Minibinder design against a Rhodospirillales TIGR02293 family antitoxin

Target, a putative antitoxin component of a toxin-antitoxin system: MQDVWSEALRHLGGPTAAGPGGVAEAVRRGLPHDAVDRLERDGFTAAELDRLVLPARTYRHRRQRDEALTPAESERALRVAMIAALAEDTFGTAEKAHRWLRRPLARFDGRTPLDMLDTEIGGRAVEDLLHAIGHGLLA

Starting binder, 73 residues: MLYSISKEDFQVMEDLMEISPKLTAEEILDYLKEKSPKVYRMVMREARKEGARSDEDKAIVFATLYADFLLDQ

Co-folded model of the target and the binder:
Amino acid sequence: MQDVWSEALRHLGGPTAAGPGGVAEAVRRGLPHDAVDRLERDGFTAAELDRLVLPARTYRHRRQRDEALTPAESERALRVAMIAALAEDTFGTAEKAHRWLRRPLARFDGRTPLDMLDTEIGGRAVEDLLHAIGHGLLA
Amino acid sequence: MLYSISKEDFQVMEDLMEISPKLTAEEILDYLKEKSPKVYRMVMREARKEGARSDEDKAIVFATLYADFLLDQ
């Protein structure tokens, strides 16, 4: 888990962090706005990121003014990246992970795992499910 | 919508998860069909709902159902 958060942070253009204290500090300082572009390159759509991280209008403003994301926006971006990385570890490829993240699940009342990431509690539920799947599917 | 399964069917799922890294998706589904037809039918029903058509996608449905049962234990 620690390695996944630190890797997600680095992936989003944040600093190298040793342990949860360093990750929390990076979030408090705010991630570079480029974090949103990095998630888009990972295959998350503008509409998904508008809903999960920050509104597109707000993102354009941050980019134009070369402003960092707020701590709240940074935490939401990091949650998306961390869950995507954990899903990749679980299913073996980014392609399988991204397909799974968009599957409506009965456990989530027909919502997708990606939809659940709009809250901290939803993110924990997705993380718990991924952990329970474990490494049993690694080919 | 939660499924209810016997302890014996859950044991088949656990046994399969343990060996699944060495199996193809087709072999995973064949194992289920032979050892627990009830779980096999659950996987196929959920796959239809999600539009999962390939054996690989159906194997992912199986893994998700297993995790769902495990979390409810």
């Amino acid at each position: 888990m620690q390695d996944v958060w630190s890797e997600a942070l680095r992936h989003l253009g944040g600093p190298t962090a040793a342990g949860p204290g360093g990750v929390a500090e990076a979030v408090r300082r705010g991630l570079p706005h480029d974090a949103v572009d990095r998630l888009e390159r990972d295959g998350f759509t503008a509409a998904e990121l508008d809903r999960l991280v920050l509104p597109a209008r707000t993102y354009r403003h941050r980019r134009q003014r070369d402003e960092a994301l707020t701590p709240a926006e940074s935490e939401r971006a990091l949650r998306v990246a961390m869950i995507a990385a954990l899903a990749e570890d679980t299913f073996g490829t980014a392609e399988k992970a991204h397909r799974w993240l968009r599957r409506p699940l009965a456990r989530f009342d027909g919502r997708t795992p990606l939809d659940m990431l709009d809250t901290e509690i939803g993110g924990r539920a997705v993380e718990d499910l991924l952990h329970a799947i474990g490494h049993g599917l690694l080919a | 919508m939660l499924y209810s399964i016997s302890k014996e069917d859950f044991q088949v799922m656990e046994d399969l998860m343990e060996i699944s890294p060495k199996l193809t998706a087709e072999e995973i589904l064949d194992y289920l069909k032979e050892k627990s037809p009830k779980v096999y039918r659950m996987v196929m029903r959920e796959a239809r709902k999600e539009g999962a058509r390939s054996d690989e996608d159906k194997a992912i449905v199986f893994a998700t159902l297993y995790a769902d049962f495990l979390l409810d234990q």

The site on the target has a largely nonpolar floor, formed by F91, W100, L105 and a helical stretch that includes L129, A132, I133, G136 and L137. Along its edge run the positively charged K96, R99, R103 and R107, the last two in a loop. The binder lays helix 4 across the floor through I60, T64, A67 and L71, and adds M17 from helix 1. Its acidic E50, E56, D57, D68 and D72 form salt bridges with the charged edge. Throughout, residues numbered above 73 belong to the target and the rest to the binder.

Every structure and effect here is computed, and none comes from a binding measurement. Each design is made from, and compared with, the template, meaning the best design so far.

Design 1. For P21A with A67L, the predicted outcome is a loss of affinity. In the template, P21 on helix 1 only grazes the target's G136, L138 and A139, while A67 on helix 4 sits against A132 and I133. The variant has no reliable bound structure. Alanine lets two helices approach closely, so leucine may be too large at 67, though the loss of the rigid proline could also contribute.

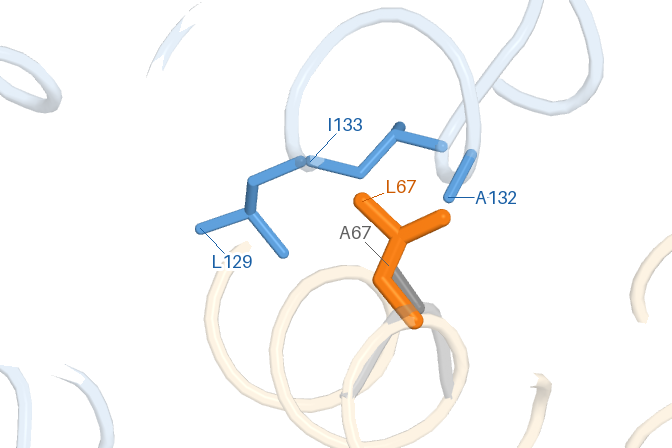
A67L laid onto the earlier pose beside the target's L129, A132 and I133, with the old side chain gray, the new one orange and target residues blue. Dashes in these pictures mark polar contacts in a single prediction; a bond that most other predictions lack is treated as absent in the text.

Design 2. With A63G, affinity for the target will probably decrease. A63, on helix 4, makes only glancing contact with the target's I133, yet without its methyl group the binder cannot be placed with confidence. Glycine also makes a helix more flexible, which may matter as much as the small lost contact.

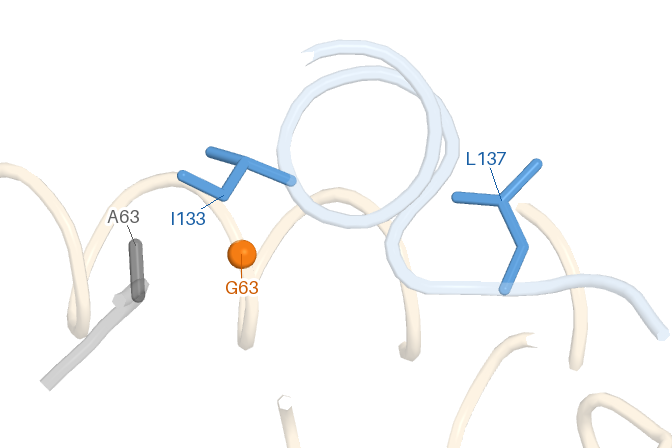
A63G near the target's I133 and L137.

Design 3. A binder carrying E18W, I60F and A63L is predicted to bind more loosely than the template. E18 on helix 1 has no lasting contact, I60 lies against the target's F91 and K96, and A63 is just within reach of I133. All three swaps add bulk, and no dependable pose results. Crowding by leucine at 63 is one possibility, but this design cannot separate the three.

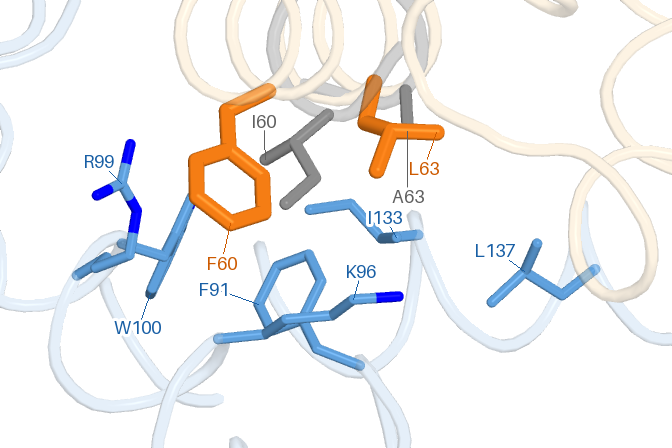
I60F and A63L among the target's F91, K96, R99, W100, I133 and L137.

Design 4. The variant with A67V and D68E is modelled as a weaker binder. A67 rests on the target's A132 and I133, and its neighbour D68 lies against R107 and forms a salt bridge with it. After the swaps, the binder's position is uncertain. Glutamate keeps the charge, whereas valine is both wider than alanine and less suited to a helix. That makes position 67 the likelier cause, although neither swap is tested alone here.

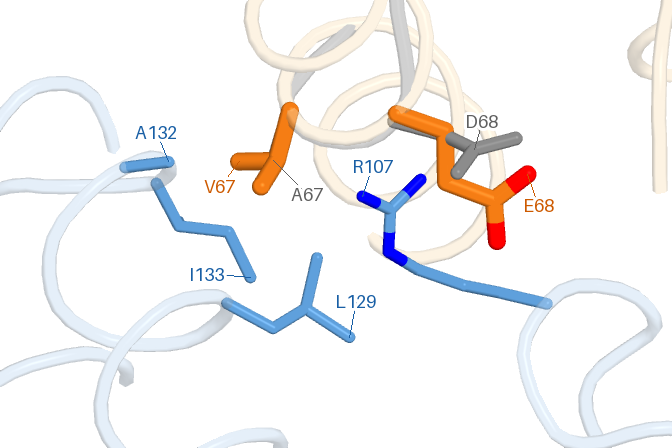
A67V and D68E laid onto the earlier pose, with the target's R107, L129, A132 and I133.

Design 5. The predicted change in binding for E18W alone is about nil. Where glutamate has no consistent partner, tryptophan reaches the target's A139. This is the last residue of the chain, and covering it probably buries too little surface to matter. The swap is not kept, but its neutrality suggests that the loss in design 3 involves helix 4.

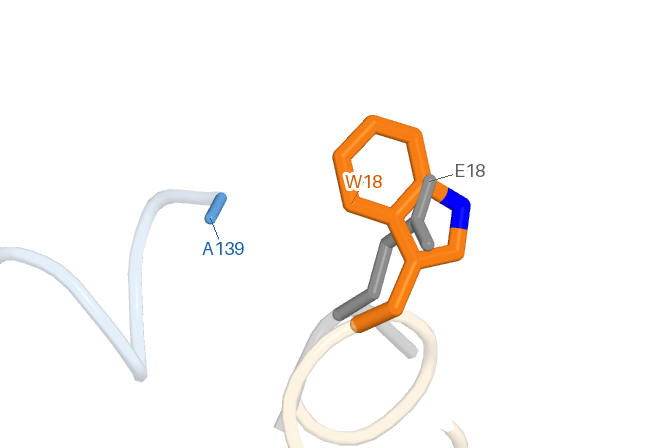
E18W beside the target's A139.

Design 6. Should the binder carry E56Y, D57G and L70H, its affinity is expected to fall. On helix 4, E56 pairs with the target's K96, D57 pairs with R99 and R103, and L70 brushes A132. No trustworthy complex emerges for the variant. Removing two negative charges opposite a positive patch is a plausible cause, though the helix also gains a glycine and trades a leucine for a more polar histidine.

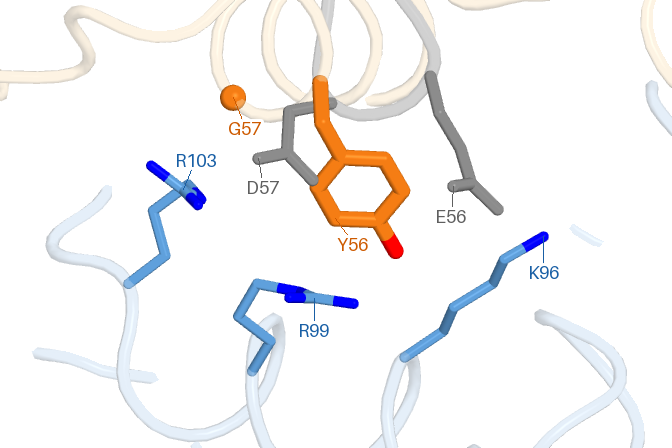
E56Y and D57G facing the target's K96, R99 and R103.

Design 7. For E46R with E56D, the prediction is a large gain of affinity. On helix 3, E46 has no persistent contact, and R46 only just reaches the target's A106. The shorter D56 still lies against K96 but gives up the salt bridge. Elsewhere, the binder's E50 loses its salt bridge to R103 and gains contact with L105, while T64 moves from L105 to L129.

These shifts suggest that the binder settles a little differently, but they do not explain so large a gain, and neither swap can be credited alone. Both are carried forward in the new template.

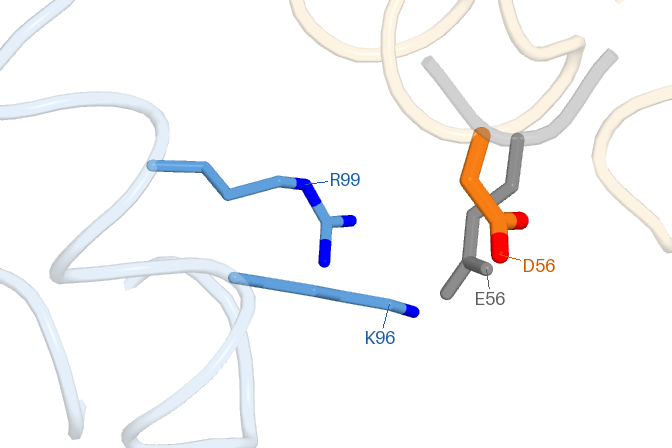
E56D beside the target's K96 and R99.

Design 8. With T64F and L71Y, affinity will probably drop sharply. In the template, T64 hydrogen-bonds to the target's W100 and touches L129, and L71 nestles among R107, L129 and A132. The variant finds no convincing pose. Both positions are on the contact face of helix 4, where aromatic rings may not fit, and phenylalanine has no hydroxyl to offer W100.

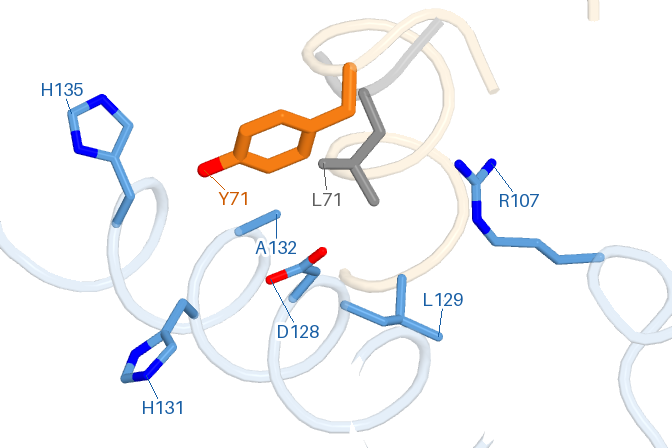
L71Y laid onto the earlier pose among the target's R107, D128, L129, H131, A132 and H135.

Design 9. L71N is predicted to make the binder hold the target far more loosely. Leucine covers the target's L129 and A132 and lies alongside R107, whereas with asparagine the complex is no longer well defined. Asparagine is similar in shape but polar, and a poorer helix former. Since this is the only swap, it is good evidence that position 71 needs its nonpolar side chain.

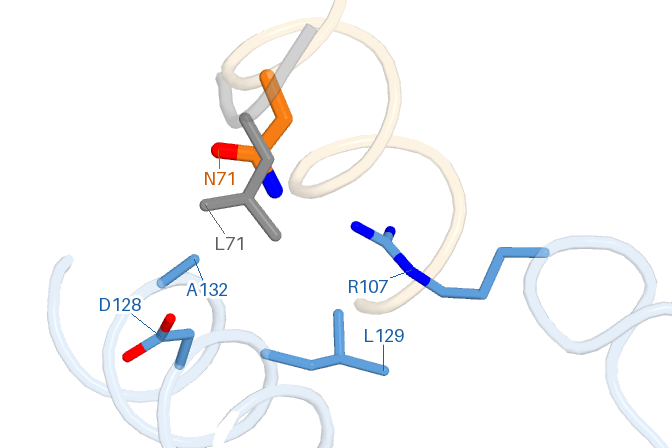
L71N with the target's R107, D128, L129 and A132.

Design 10. The combination of A52W, D68Y and D72Y is computed to be a much poorer binder. A52, in the loop before helix 4, lies against the target's R103, and D68 and D72 both form salt bridges with R107. The variant cannot be positioned reliably. Aromatic rings can stack on arginine, but here they apparently fail to replace two acidic partners. The bulk of tryptophan at 52 could be a separate problem.

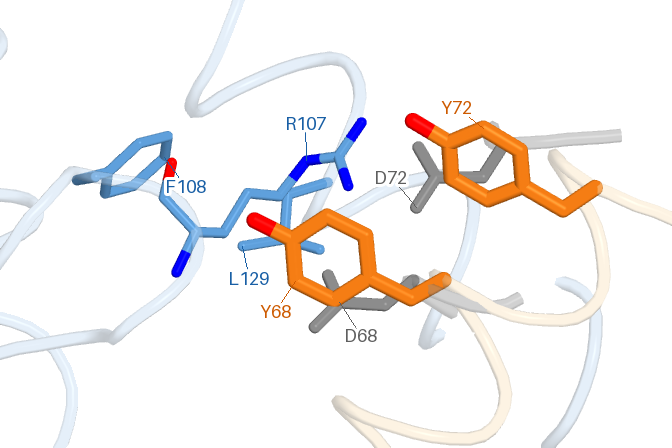
D68Y and D72Y laid onto the earlier pose near the target's R107, F108 and L129.

Design 11. The predicted change in binding for E18W, G51Q and I60F is a large increase. Position 18 goes from no stable contact to lying on the target's L138 and A139. In the loop, Q51 makes a backbone hydrogen bond to R103 that G51 lacks. F60 keeps the contacts of I60 with F91, K96 and W100 and adds R99. Elsewhere on the binder, M17 gains I133, P21 gains L137, and E50 exchanges its packing against R103 for a backbone hydrogen bond.

Phenylalanine plausibly suits a pocket lined by aromatic rings and the long stems of lysine and arginine. No swap is isolated, however, and E18W was neutral on the starting binder. All three enter the template. Because E18W and I60F also appear in design 3, A63L becomes the main suspect there.

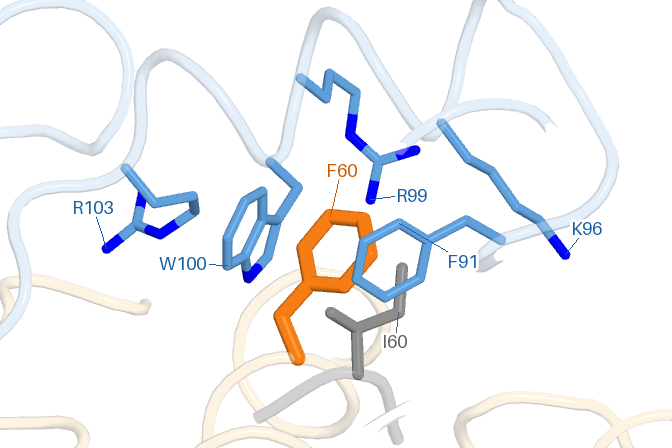
I60F among the target's F91, K96, R99, W100 and R103.

Design 12. If the binder carries M17L and E50L, its affinity is expected to fall steeply. M17 spreads over the target's I133, G136 and L137. E50, on helix 3, runs along P104, L105 and A106, with a backbone hydrogen bond to R103 and another hydrogen bond to the backbone of A106. No credible pose survives the swaps. Leucine has no polar group to offer A106, and its branched shape may fit less well than flexible methionine at 17. Either could account for the loss.

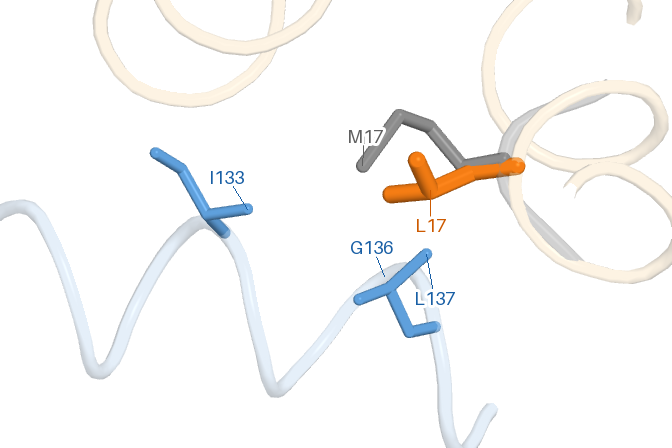
M17L laid onto the earlier pose against the target's I133, G136 and L137.

Design 13. For F60Y with A67G, the predicted outcome is little change in affinity. Like phenylalanine, Y60 contacts the target's F91, R99 and W100. It adds R103 and hydrogen-bonds to the backbone of K96 in place of packing against it. G67 only skims L129, A132 and I133, where alanine sits firmly on the last two, and the binder's Q51 loses its bond to R103. Both swaps may be harmless, or a gain may offset a loss. The template stays as it is.

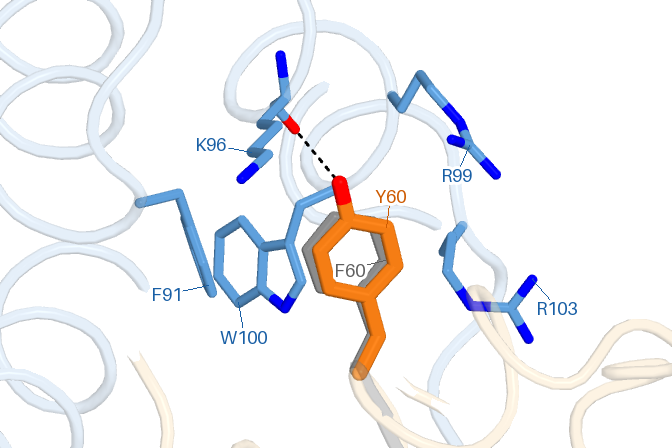
F60Y among the target's F91, K96, R99, W100 and R103.

Design 14. With R46E and F60I, affinity will probably decrease greatly. Both swaps restore starting residues, removing the light touch of R46 on the target's A106 and the ring that meets F91, K96, R99 and W100. The bound arrangement becomes uncertain. Earlier templates bind in the models with E46 and I60, so neither is ruled out in itself. The result suggests that the present template depends on R46, F60 or both.

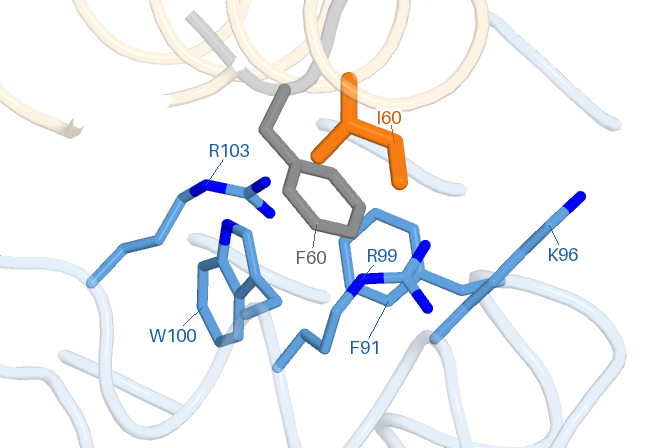
F60I with the target's F91, K96, R99, W100 and R103.

Design 15. A binder with T64V and L71Q is predicted to bind much more weakly. In this template, T64 lies against the target's L105 and L129, and L71 meets R107, D128, L129 and A132. The variant yields no dependable complex. Glutamine puts a polar amide at 71, as asparagine does in design 9, and that may be enough to explain the loss. Valine matches threonine in shape but lacks its hydroxyl, and its own effect remains unknown.

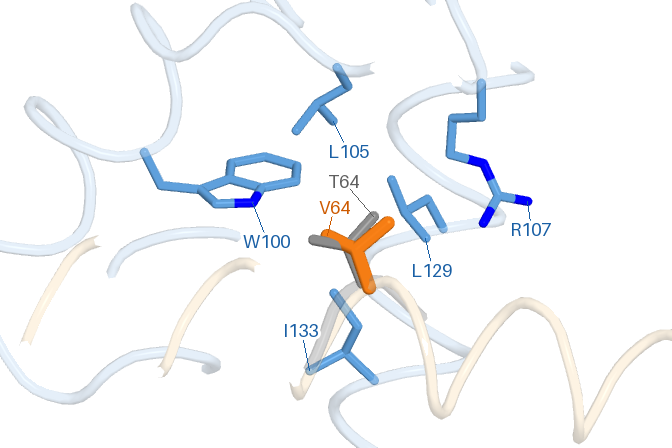
T64V among the target's W100, L105, R107, L129 and I133.

Design 16. The single swap D68E is modelled as an improved binder. D68 forms a salt bridge with the target's R107, whereas the longer E68 lies against that arginine without one, and the binder's L71 loses its own contact with R107. These contacts do not explain the gain. Glutamate favors a helix more than aspartate does, so it may steady helix 4 while keeping a negative charge near R107. E68 joins the template. The result also points to A67V as the trouble in design 4, although the template there is different.

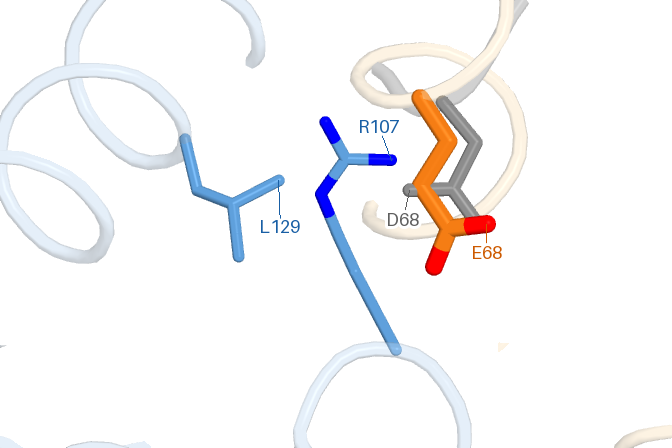
D68E beside the target's R107 and L129.

Design 17. The predicted change in binding for P21L, K49F and E50D is a large decrease. The complex remains defined, with L21 on the target's L137 and F49 on A106, just like the residues they replace. D50 keeps P104, L105 and the hydrogen bond to the backbone of A106, but loses the packing against A106 and the backbone bond to R103. The binder's M17 also loses I133. Aspartate may be too short to follow the target's loop as glutamate does, though the other two swaps could share the blame.

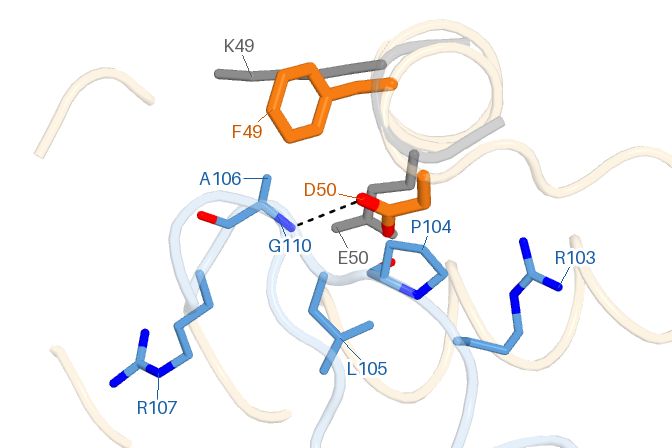
E50D and K49F along the target's R103, P104, L105, A106, R107 and G110.

The best design overall is design 16, which carries E18W, E46R, G51Q, E56D, I60F and D68E. It is predicted to bind far better than the starting binder, and its interface is modelled with confidence.

Final sequence: MLYSISKEDFQVMEDLMWISPKLTAEEILDYLKEKSPKVYRMVMRRARKEQARSDDDKAFVFATLYAEFLLDQ

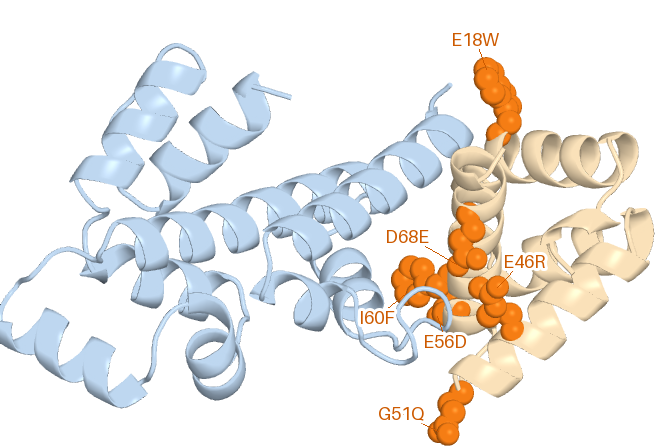
The final complex, with the target pale blue, the binder pale orange and the side chains that differ from the start as orange spheres.

Against this target, the predictions favor a binder whose helix 4 lies close on the nonpolar floor. They favor an aromatic ring at binder position 60, in the pocket of F91, K96, R99 and W100, with phenylalanine preferred and tyrosine apparently tolerated. Alanine suits 63 and 67, threonine at 64 can hydrogen-bond to W100, and leucine at 71 covers L129 and A132. From helix 1, M17 extends the contact over I133, G136 and L137.

Along the charged edge, the favored arrangement has D57 facing the target's R99 and R103, and E68 and D72 facing R107. E50 and Q51 hydrogen-bond to the loop from R103 to A106. R46, D56, W18 and Q51 arrive in favorable combinations, so their individual worth is unsettled. Salt bridges alone are a poor guide, since predicted affinity rises in designs that lose some.

The clearest things to avoid, as they lower predicted affinity by themselves, are glycine at 63 and a polar side chain such as asparagine at 71. Combined swaps also argue against extra bulk at 63, 64 or 67, against replacing E50, and against stripping the acids that face the target's lysine and arginines.